# Side-chain swaps in a minibinder against a DUF304 domain protein

The starting design was a helical minibinder of 94 residues, set against a DUF304 domain-containing protein from a Bacteroidales bacterium. All structures and binding outcomes described here were computed, and none was measured experimentally.

Target sequence: MENVFHSRSTFTSLLFNGKLNHILNPWHIFVDANQETITVRNRNPFLIGFDEQIVSFRYIRSIIIDEHLFGADIHVKVLGGSASVYCISKRDAKTIKNILLEYNRTKKGKGIIFS

Starting binder sequence: SRNEKELKKLIRNSAEAVEILKKGGEEYAVQLATAQRLLKILQAAENGELSPEEATKLATLTMKKAVAMEAGDEEEAEEILEELEAYRQKLFGN

Co-folded model of the target and the binder:
Amino acid sequence: MENVFHSRSTFTSLLFNGKLNHILNPWHIFVDANQETITVRNRNPFLIGFDEQIVSFRYIRSIIIDEHLFGADIHVKVLGGSASVYCISKRDAKTIKNILLEYNRTKKGKGIIFS
Amino acid sequence: SRNEKELKKLIRNSAEAVEILKKGGEEYAVQLATAQRLLKILQAAENGELSPEEATKLATLTMKKAVAMEAGDEEEAEEILEELEAYRQKLFGN
């Protein structure tokens, strides 16, 4: 499946923002335009394995992209909660935004709100 | 005092990152080199061997090069490396 976009926290962003416990265990985000899902993955360094949140595009109300000097944080807002990834490159955050904007263009009804 | 706190925080973060990256093995060698370079720059500023302005520029260029490398932008990374080398020559005569 070649249409899954994958990004992870960059070393520079993690270092600059002091997220040192994630240097060997970065956040991951997968955007699958064919399955219309976003997967956010995080591993607590005290646990074996990782936490995954899979969110269908249809359940996303809004996405917040918070840019900082050496990266961006992405917050995927749904009814009843959110899934967040931190310290993604600005370039990758823009790519993710463009994928979801294309989904909005092809959907009937309400699309994902960006803020 | 505040500036000393910020410098010590950055030194502590860079030093901690070095120790973490050593545990990560060979796949983190590039990141380790970046953290080691940053630590040296910050220590030189703490020791008075670099002015705050000089250390900031060296650290900023080091970080920008790392960002370009992370993005796979080899052309930009090389441009930044040339700027880094030119600035080092200005400061140290090489």

The binder's first helix lay across a hydrophobic patch, with Asn13, Glu16 and Ile20 meeting target Leu20. Binder Ile20 also reached target Ile23 and Leu24, while Tyr28, in the following loop, rested on Leu24. Binder Leu21, Gln31 and Thr34 surrounded target Phe11. On the third helix, Met63 and Val67 covered target Thr12 and Phe70, and Glu70 hydrogen-bonded to the target's Thr12 side chain and the backbone of Phe11 and Thr12.

Each step swapped binder residues in the best design so far, called the reference.

## 1. Positions 28 and 70

With Tyr28 to Phe and Glu70 to Arg, the predicted hold on the target was far looser than the reference's. The variant could not be placed reliably. Glutamate can accept hydrogen bonds from backbone amides and arginine cannot, which made position 70 the likelier cause, although the swaps were not separated.

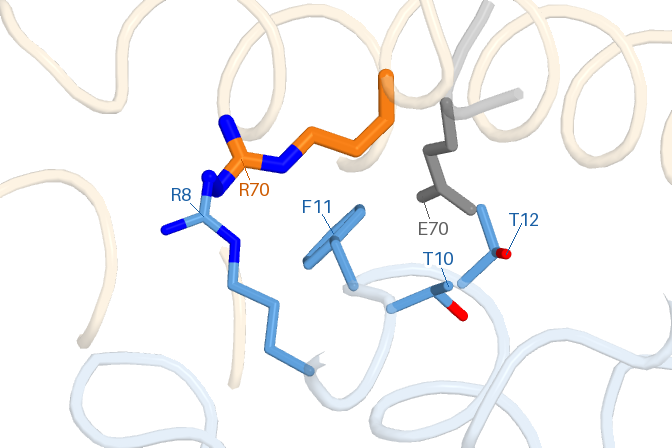
Glu70 to Arg beside target Arg8, Thr10, Phe11 and Thr12, with the old side chain gray, the new one orange and target residues blue. Each close-up shows one of several predicted models, with close polar atoms joined by dashes; the text follows the consensus of the predictions, so the two can differ.

## 2. Positions 17 and 38

Swapping Ala17 to Ser and Leu38 to Tyr was predicted to compromise binding severely. In the first helix, serine only grazed the hydrophobic patch, as alanine had. In the second, tyrosine pressed against target Leu15, which leucine had merely brushed. Contacts were gained elsewhere too, so they did not explain the loss; burying hydroxyl groups may have been costly.

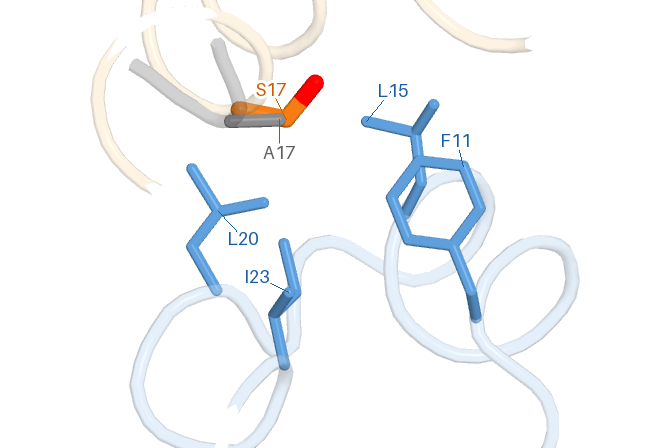
Ala17 to Ser, with target Phe11, Leu15, Leu20 and Ile23.

## 3. Positions 13, 16 and 70

The variant carrying Asn13 to Glu, Glu16 to Thr and Glu70 to Arg performed far worse than the reference in prediction. No dependable pose emerged. Two residues lying on target Leu20 had changed, and the carboxylate at position 70 was again missing, so blame could not be apportioned.

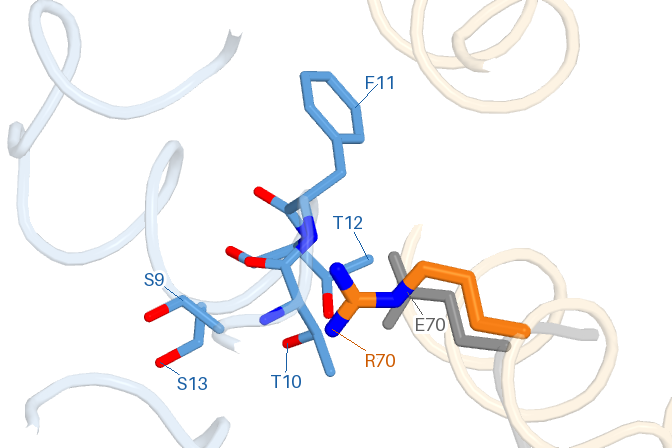
Glu70 to Arg, with the variant laid onto the earlier design's pose, beside target Thr10, Phe11 and Thr12.

## 4. Positions 2, 21 and 31

Arg2 to Asn, Leu21 to Ala and Gln31 to Glu together gave a firmer modelled hold, and this variant became the reference. Position 2 stayed clear of the target. Alanine gave up leucine's contacts with target Phe11 and Ile23, while Glu31 lay on Phe11 as glutamine had. Binder Ala17 and Ala35 now met Phe11, and Thr34 left it. Removing bulk may have let the ring settle differently, but no swap could be credited alone.

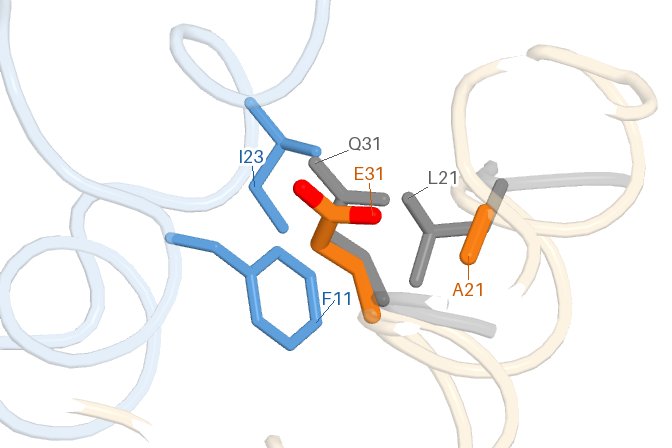
Leu21 to Ala and Gln31 to Glu, with target Phe11 and Ile23.

## 5. Positions 16 and 28

Changing Glu16 to Ala and Tyr28 to Phe would probably compromise binding, and the reference was retained. Alanine hardly reached target Leu20, which glutamate's longer chain had covered. Phenylalanine stayed on target Leu24 but lacked the hydroxyl with which Tyr28, in this reference, bonded to the backbone of Ile23. Either loss could have contributed.

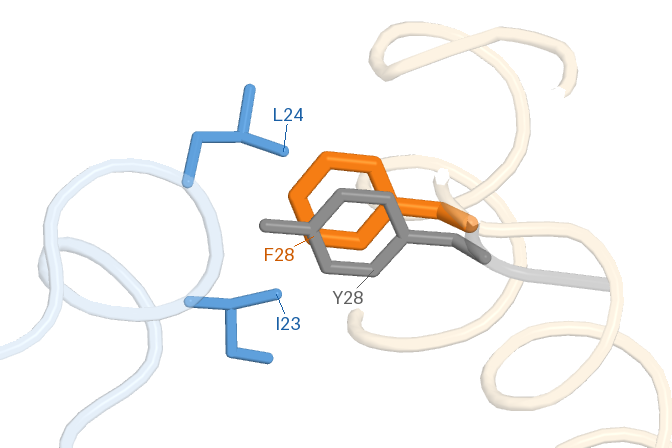
Tyr28 to Phe, with target Ile23 and Leu24.

## 6. Positions 28, 31 and 64

Combining Tyr28 to Ser, Glu31 to Gln and Lys64 to Glu produced far worse predicted performance. The complex had no trustworthy arrangement. Gln31 had been compatible with the starting pose, and Lys64 only skimmed target Phe70, so losing the ring that covered target Leu24 was a plausible, though unisolated, cause.

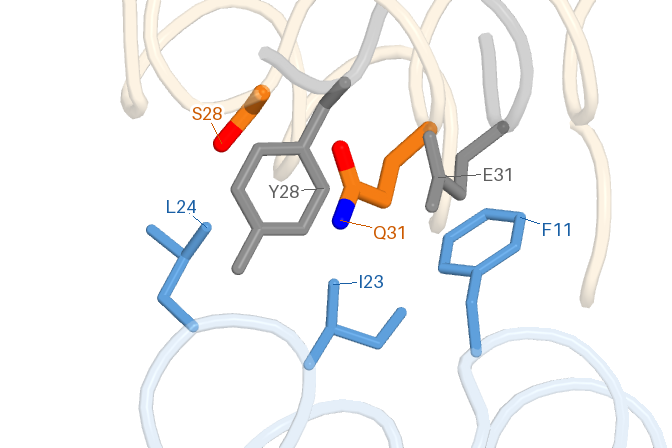
Tyr28 to Ser and Glu31 to Gln, with target Phe11, Ile23 and Leu24.

## 7. Position 66

Ala66 to Val alone loosened the computed hold. Valine sat against target Thr12, which alanine had scarcely touched, and binder Thr34 regained target Phe11. These added contacts did not account for the decline. A branched side chain may have suited the third helix poorly or crowded the neighbourhood of binder Glu70.

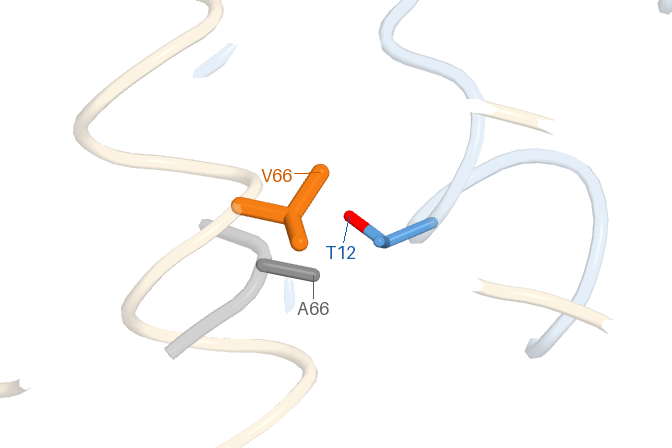
Ala66 to Val, with target Thr12.

## 8. Position 67

Val67 to Met was expected to leave binding essentially untouched, and was not kept. Methionine retained valine's contact with target Thr12 and extended to Phe70. Meanwhile binder Glu70 slipped off target Thr10, and binder Ala71 lost a backbone hydrogen bond to target Arg91, so gains and losses perhaps cancelled.

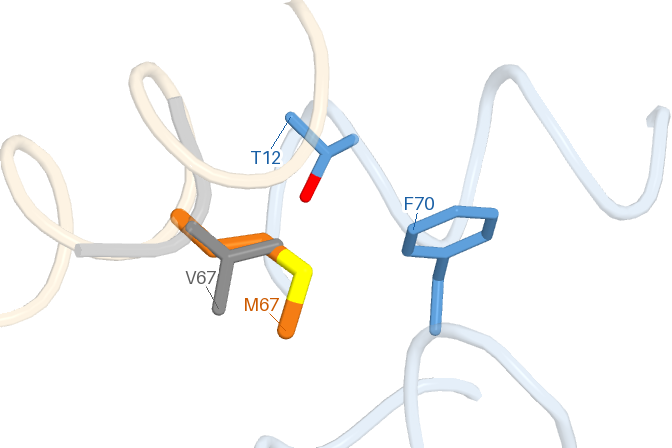
Val67 to Met, with target Thr12 and Phe70.

## 9. Positions 17, 31 and 70

With Ala17 to Ile, Glu31 to Asp and Glu70 to Thr, the modelled variant performed far worse than the reference. Its placement was uncertain. Isoleucine added bulk where alanine already met target Phe11 and Leu15, aspartate offered Phe11 a shorter chain, and threonine removed the carboxylate bonded to target Thr12. Any of these could have mattered.

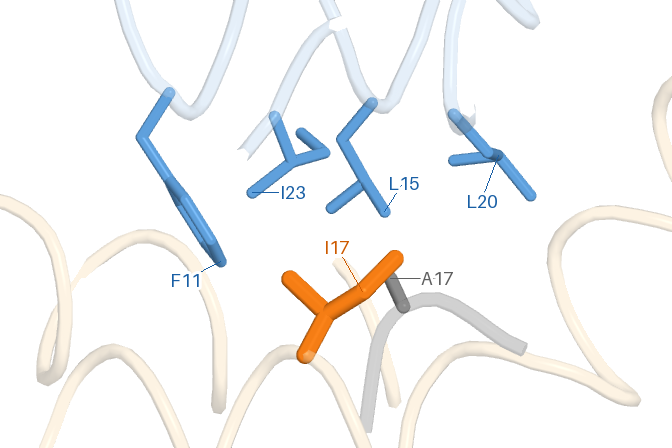
Ala17 to Ile, with target Phe11, Leu15, Leu20 and Ile23.

## 10. Position 80

Ile80 to Val made the predicted hold firmer and was carried forward. Neither residue, in the fourth helix, made lasting contact with the target. Elsewhere, binder Lys64 and Val67 closed on target Phe70 and Ala66 on Thr12, while Asn13 left target Leu20 and Ala71 lost its bond to Arg91. The effect was presumably indirect, perhaps through adjusted packing between the binder's helices.

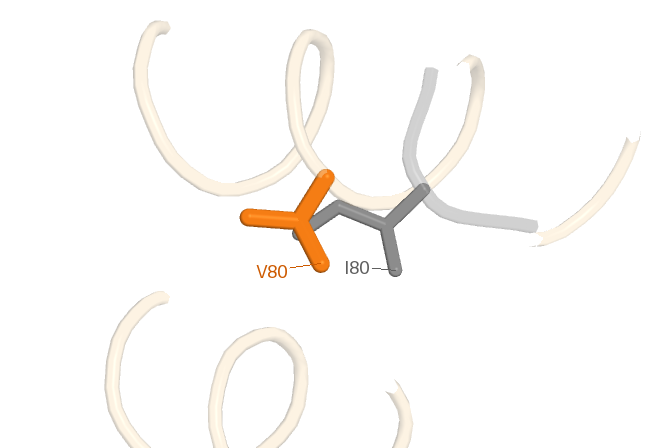
Ile80 to Val, with no target residue close enough to be drawn.

## 11. Position 72

Gly72 to Asn would probably have little effect on binding, so glycine stayed. Both versions of this loop residue hydrogen-bonded to target Arg91 through their backbone, an interaction that needed no particular side chain.

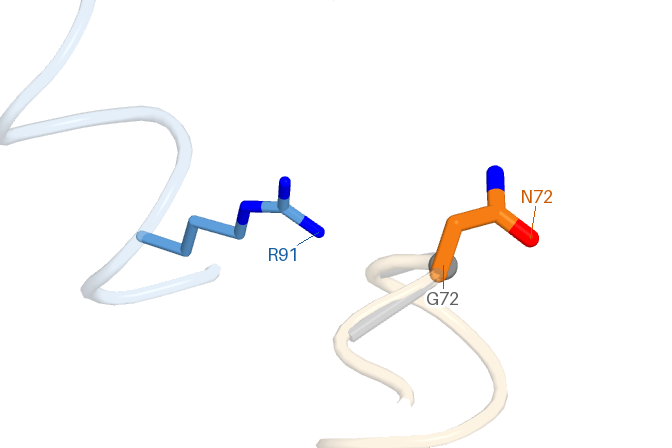
Gly72 to Asn, with target Arg91.

## 12. Positions 38 and 70

The pairing of Leu38 to Ile with Glu70 to Val was computed to perform far worse than the reference. No credible pose was found. Isoleucine reshaped a residue now lying on target Leu15. Probably more important, valine's side chain could make none of glutamate's hydrogen bonds to target Phe11 and Thr12.

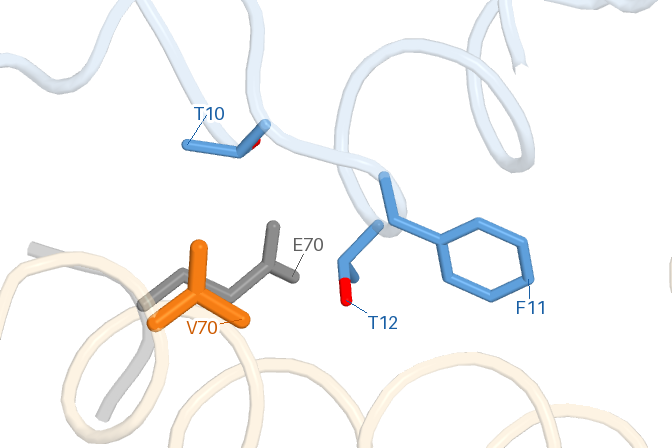
Glu70 to Val, with the variant laid onto the earlier design's pose, beside target Thr10, Phe11 and Thr12.

## 13. Positions 61 and 88

Leu61 to Glu and Arg88 to Phe gave a firmer predicted hold, and both entered the reference. Position 61 remained off the interface. Phe88, on the fourth helix, packed against target Phe16, whereas arginine had made no steady contact. The pose shifted: binder Glu76 hydrogen-bonded to target Ser89, Asn13 returned to Leu20 and Thr34 to Phe11, while Ala17 lost its packing and Tyr28 its bond to Ile23. The aromatic pairing was an attractive explanation, but Phe88 was never tested alone.

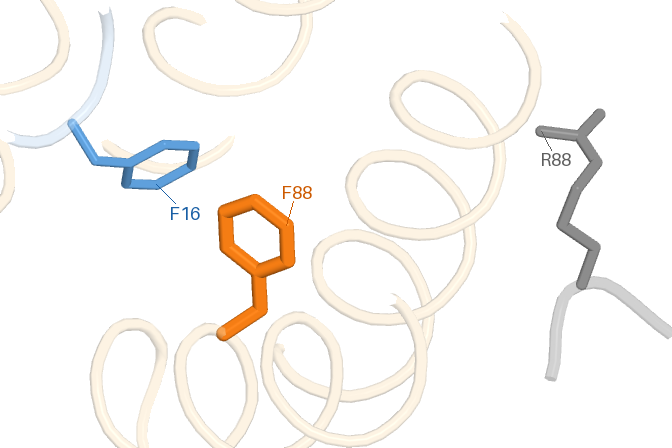
Arg88 to Phe, with the old binder laid onto the new pose, beside target Phe16.

## 14. Positions 16, 28 and 70

Glu16 to Gln, Tyr28 to Phe and Glu70 to Asp were together expected to leave binding about unchanged, and were not adopted. Glutamine still covered target Leu20, and phenylalanine matched tyrosine's packing on Ile23 and Leu24. Aspartate lost the bonds to target Thr12 but kept the one to the Phe11 backbone and formed a salt bridge with target Arg8. A shorter carboxylate thus appeared serviceable.

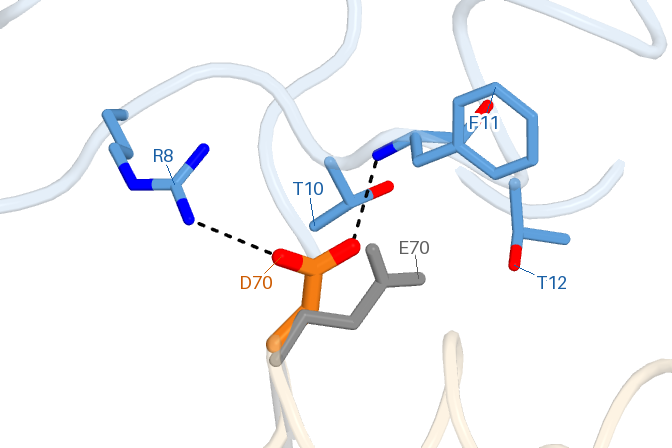
Glu70 to Asp, with target Arg8, Thr10, Phe11 and Thr12.

## 15. Positions 70 and 84

The variant with Glu70 to Thr and Leu84 to Trp performed worse than the reference in the model. Threonine lost all of glutamate's steady target contacts. Leu84 had fitted among target Thr12, Phe16 and Phe70, but the bulkier tryptophan kept only Phe70. New packing by binder Ala17 and Leu38 on target Leu15, and by Leu38 on Phe16, apparently did not compensate.

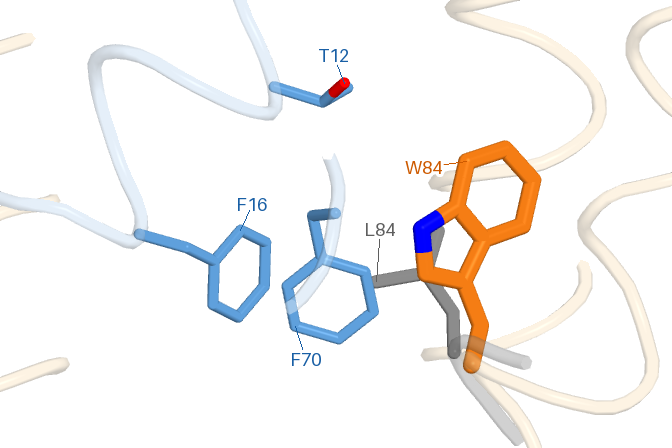
Leu84 to Trp, with target Thr12, Phe16 and Phe70.

## 16. Positions 6, 20 and 28

After Glu6 to Leu, Ile20 to Leu and Tyr28 to Trp, the predicted hold was neither firmer nor looser, and the reference stood. Position 6 lost a faint contact with target Leu69. The new leucine at position 20 kept target Leu20 but let go of Ile23 and Leu24. Tryptophan covered both, as tyrosine had, which may have made that loss tolerable.

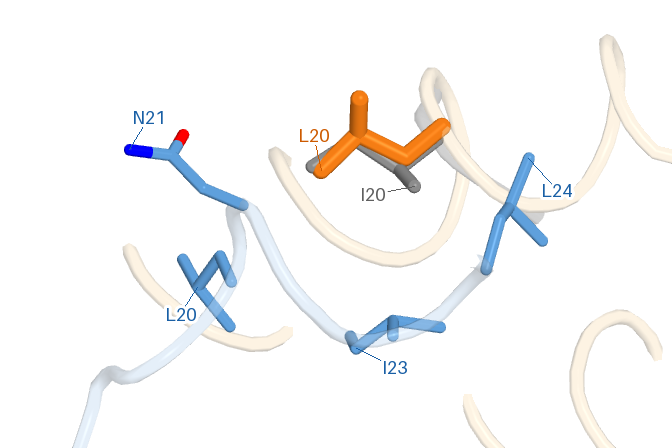
Ile20 to Leu, with target Leu20, Asn21, Ile23 and Leu24.

## The final design and the target's preferences

The best design came from step 13 and carried Arg2 to Asn, Leu21 to Ala, Gln31 to Glu, Leu61 to Glu, Ile80 to Val and Arg88 to Phe. It was predicted to bind far better than the start, with a confidently modelled interface.

Final binder sequence: SNNEKELKKLIRNSAEAVEIAKKGGEEYAVELATAQRLLKILQAAENGELSPEEATKLATETMKKAVAMEAGDEEEAEEVLEELEAYFQKLFGN

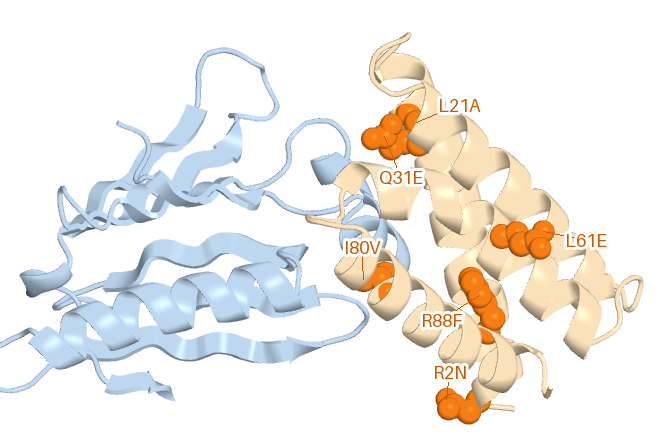
The whole final complex, with the target pale blue, the binder pale orange and side chains differing from the start as orange spheres.

The predictions favored a carboxylate at binder position 70, facing the backbone around target Phe11 and Thr12. Glutamate or aspartate served, whereas every variant with arginine, threonine or valine there fared worse, always alongside other swaps.

Around this anchor, the favored contacts were largely hydrophobic. Target Leu20, Ile23 and Leu24 were suited by a long side chain at binder position 16, an aliphatic one at 20 and an aromatic ring at 28. Binder Glu31 and Thr34 lay on target Phe11. Binder Leu10, Met63, Leu84, Tyr87 and Phe88 enclosed target Phe16, with Leu84 and Tyr87 also covering Phe70. At the rim, binder Asp73 and Glu79 formed salt bridges with target Arg91, though neither was varied.

The predictions also favored restraint in size, with alanine at 17, 21 and 66, valine at 80 and leucine at 38 and 84, although only 66 and 80 were tested singly. They argued against losing the acid at 70, shortening the side chains at 16 or 28, and adding bulk merely to gain contacts.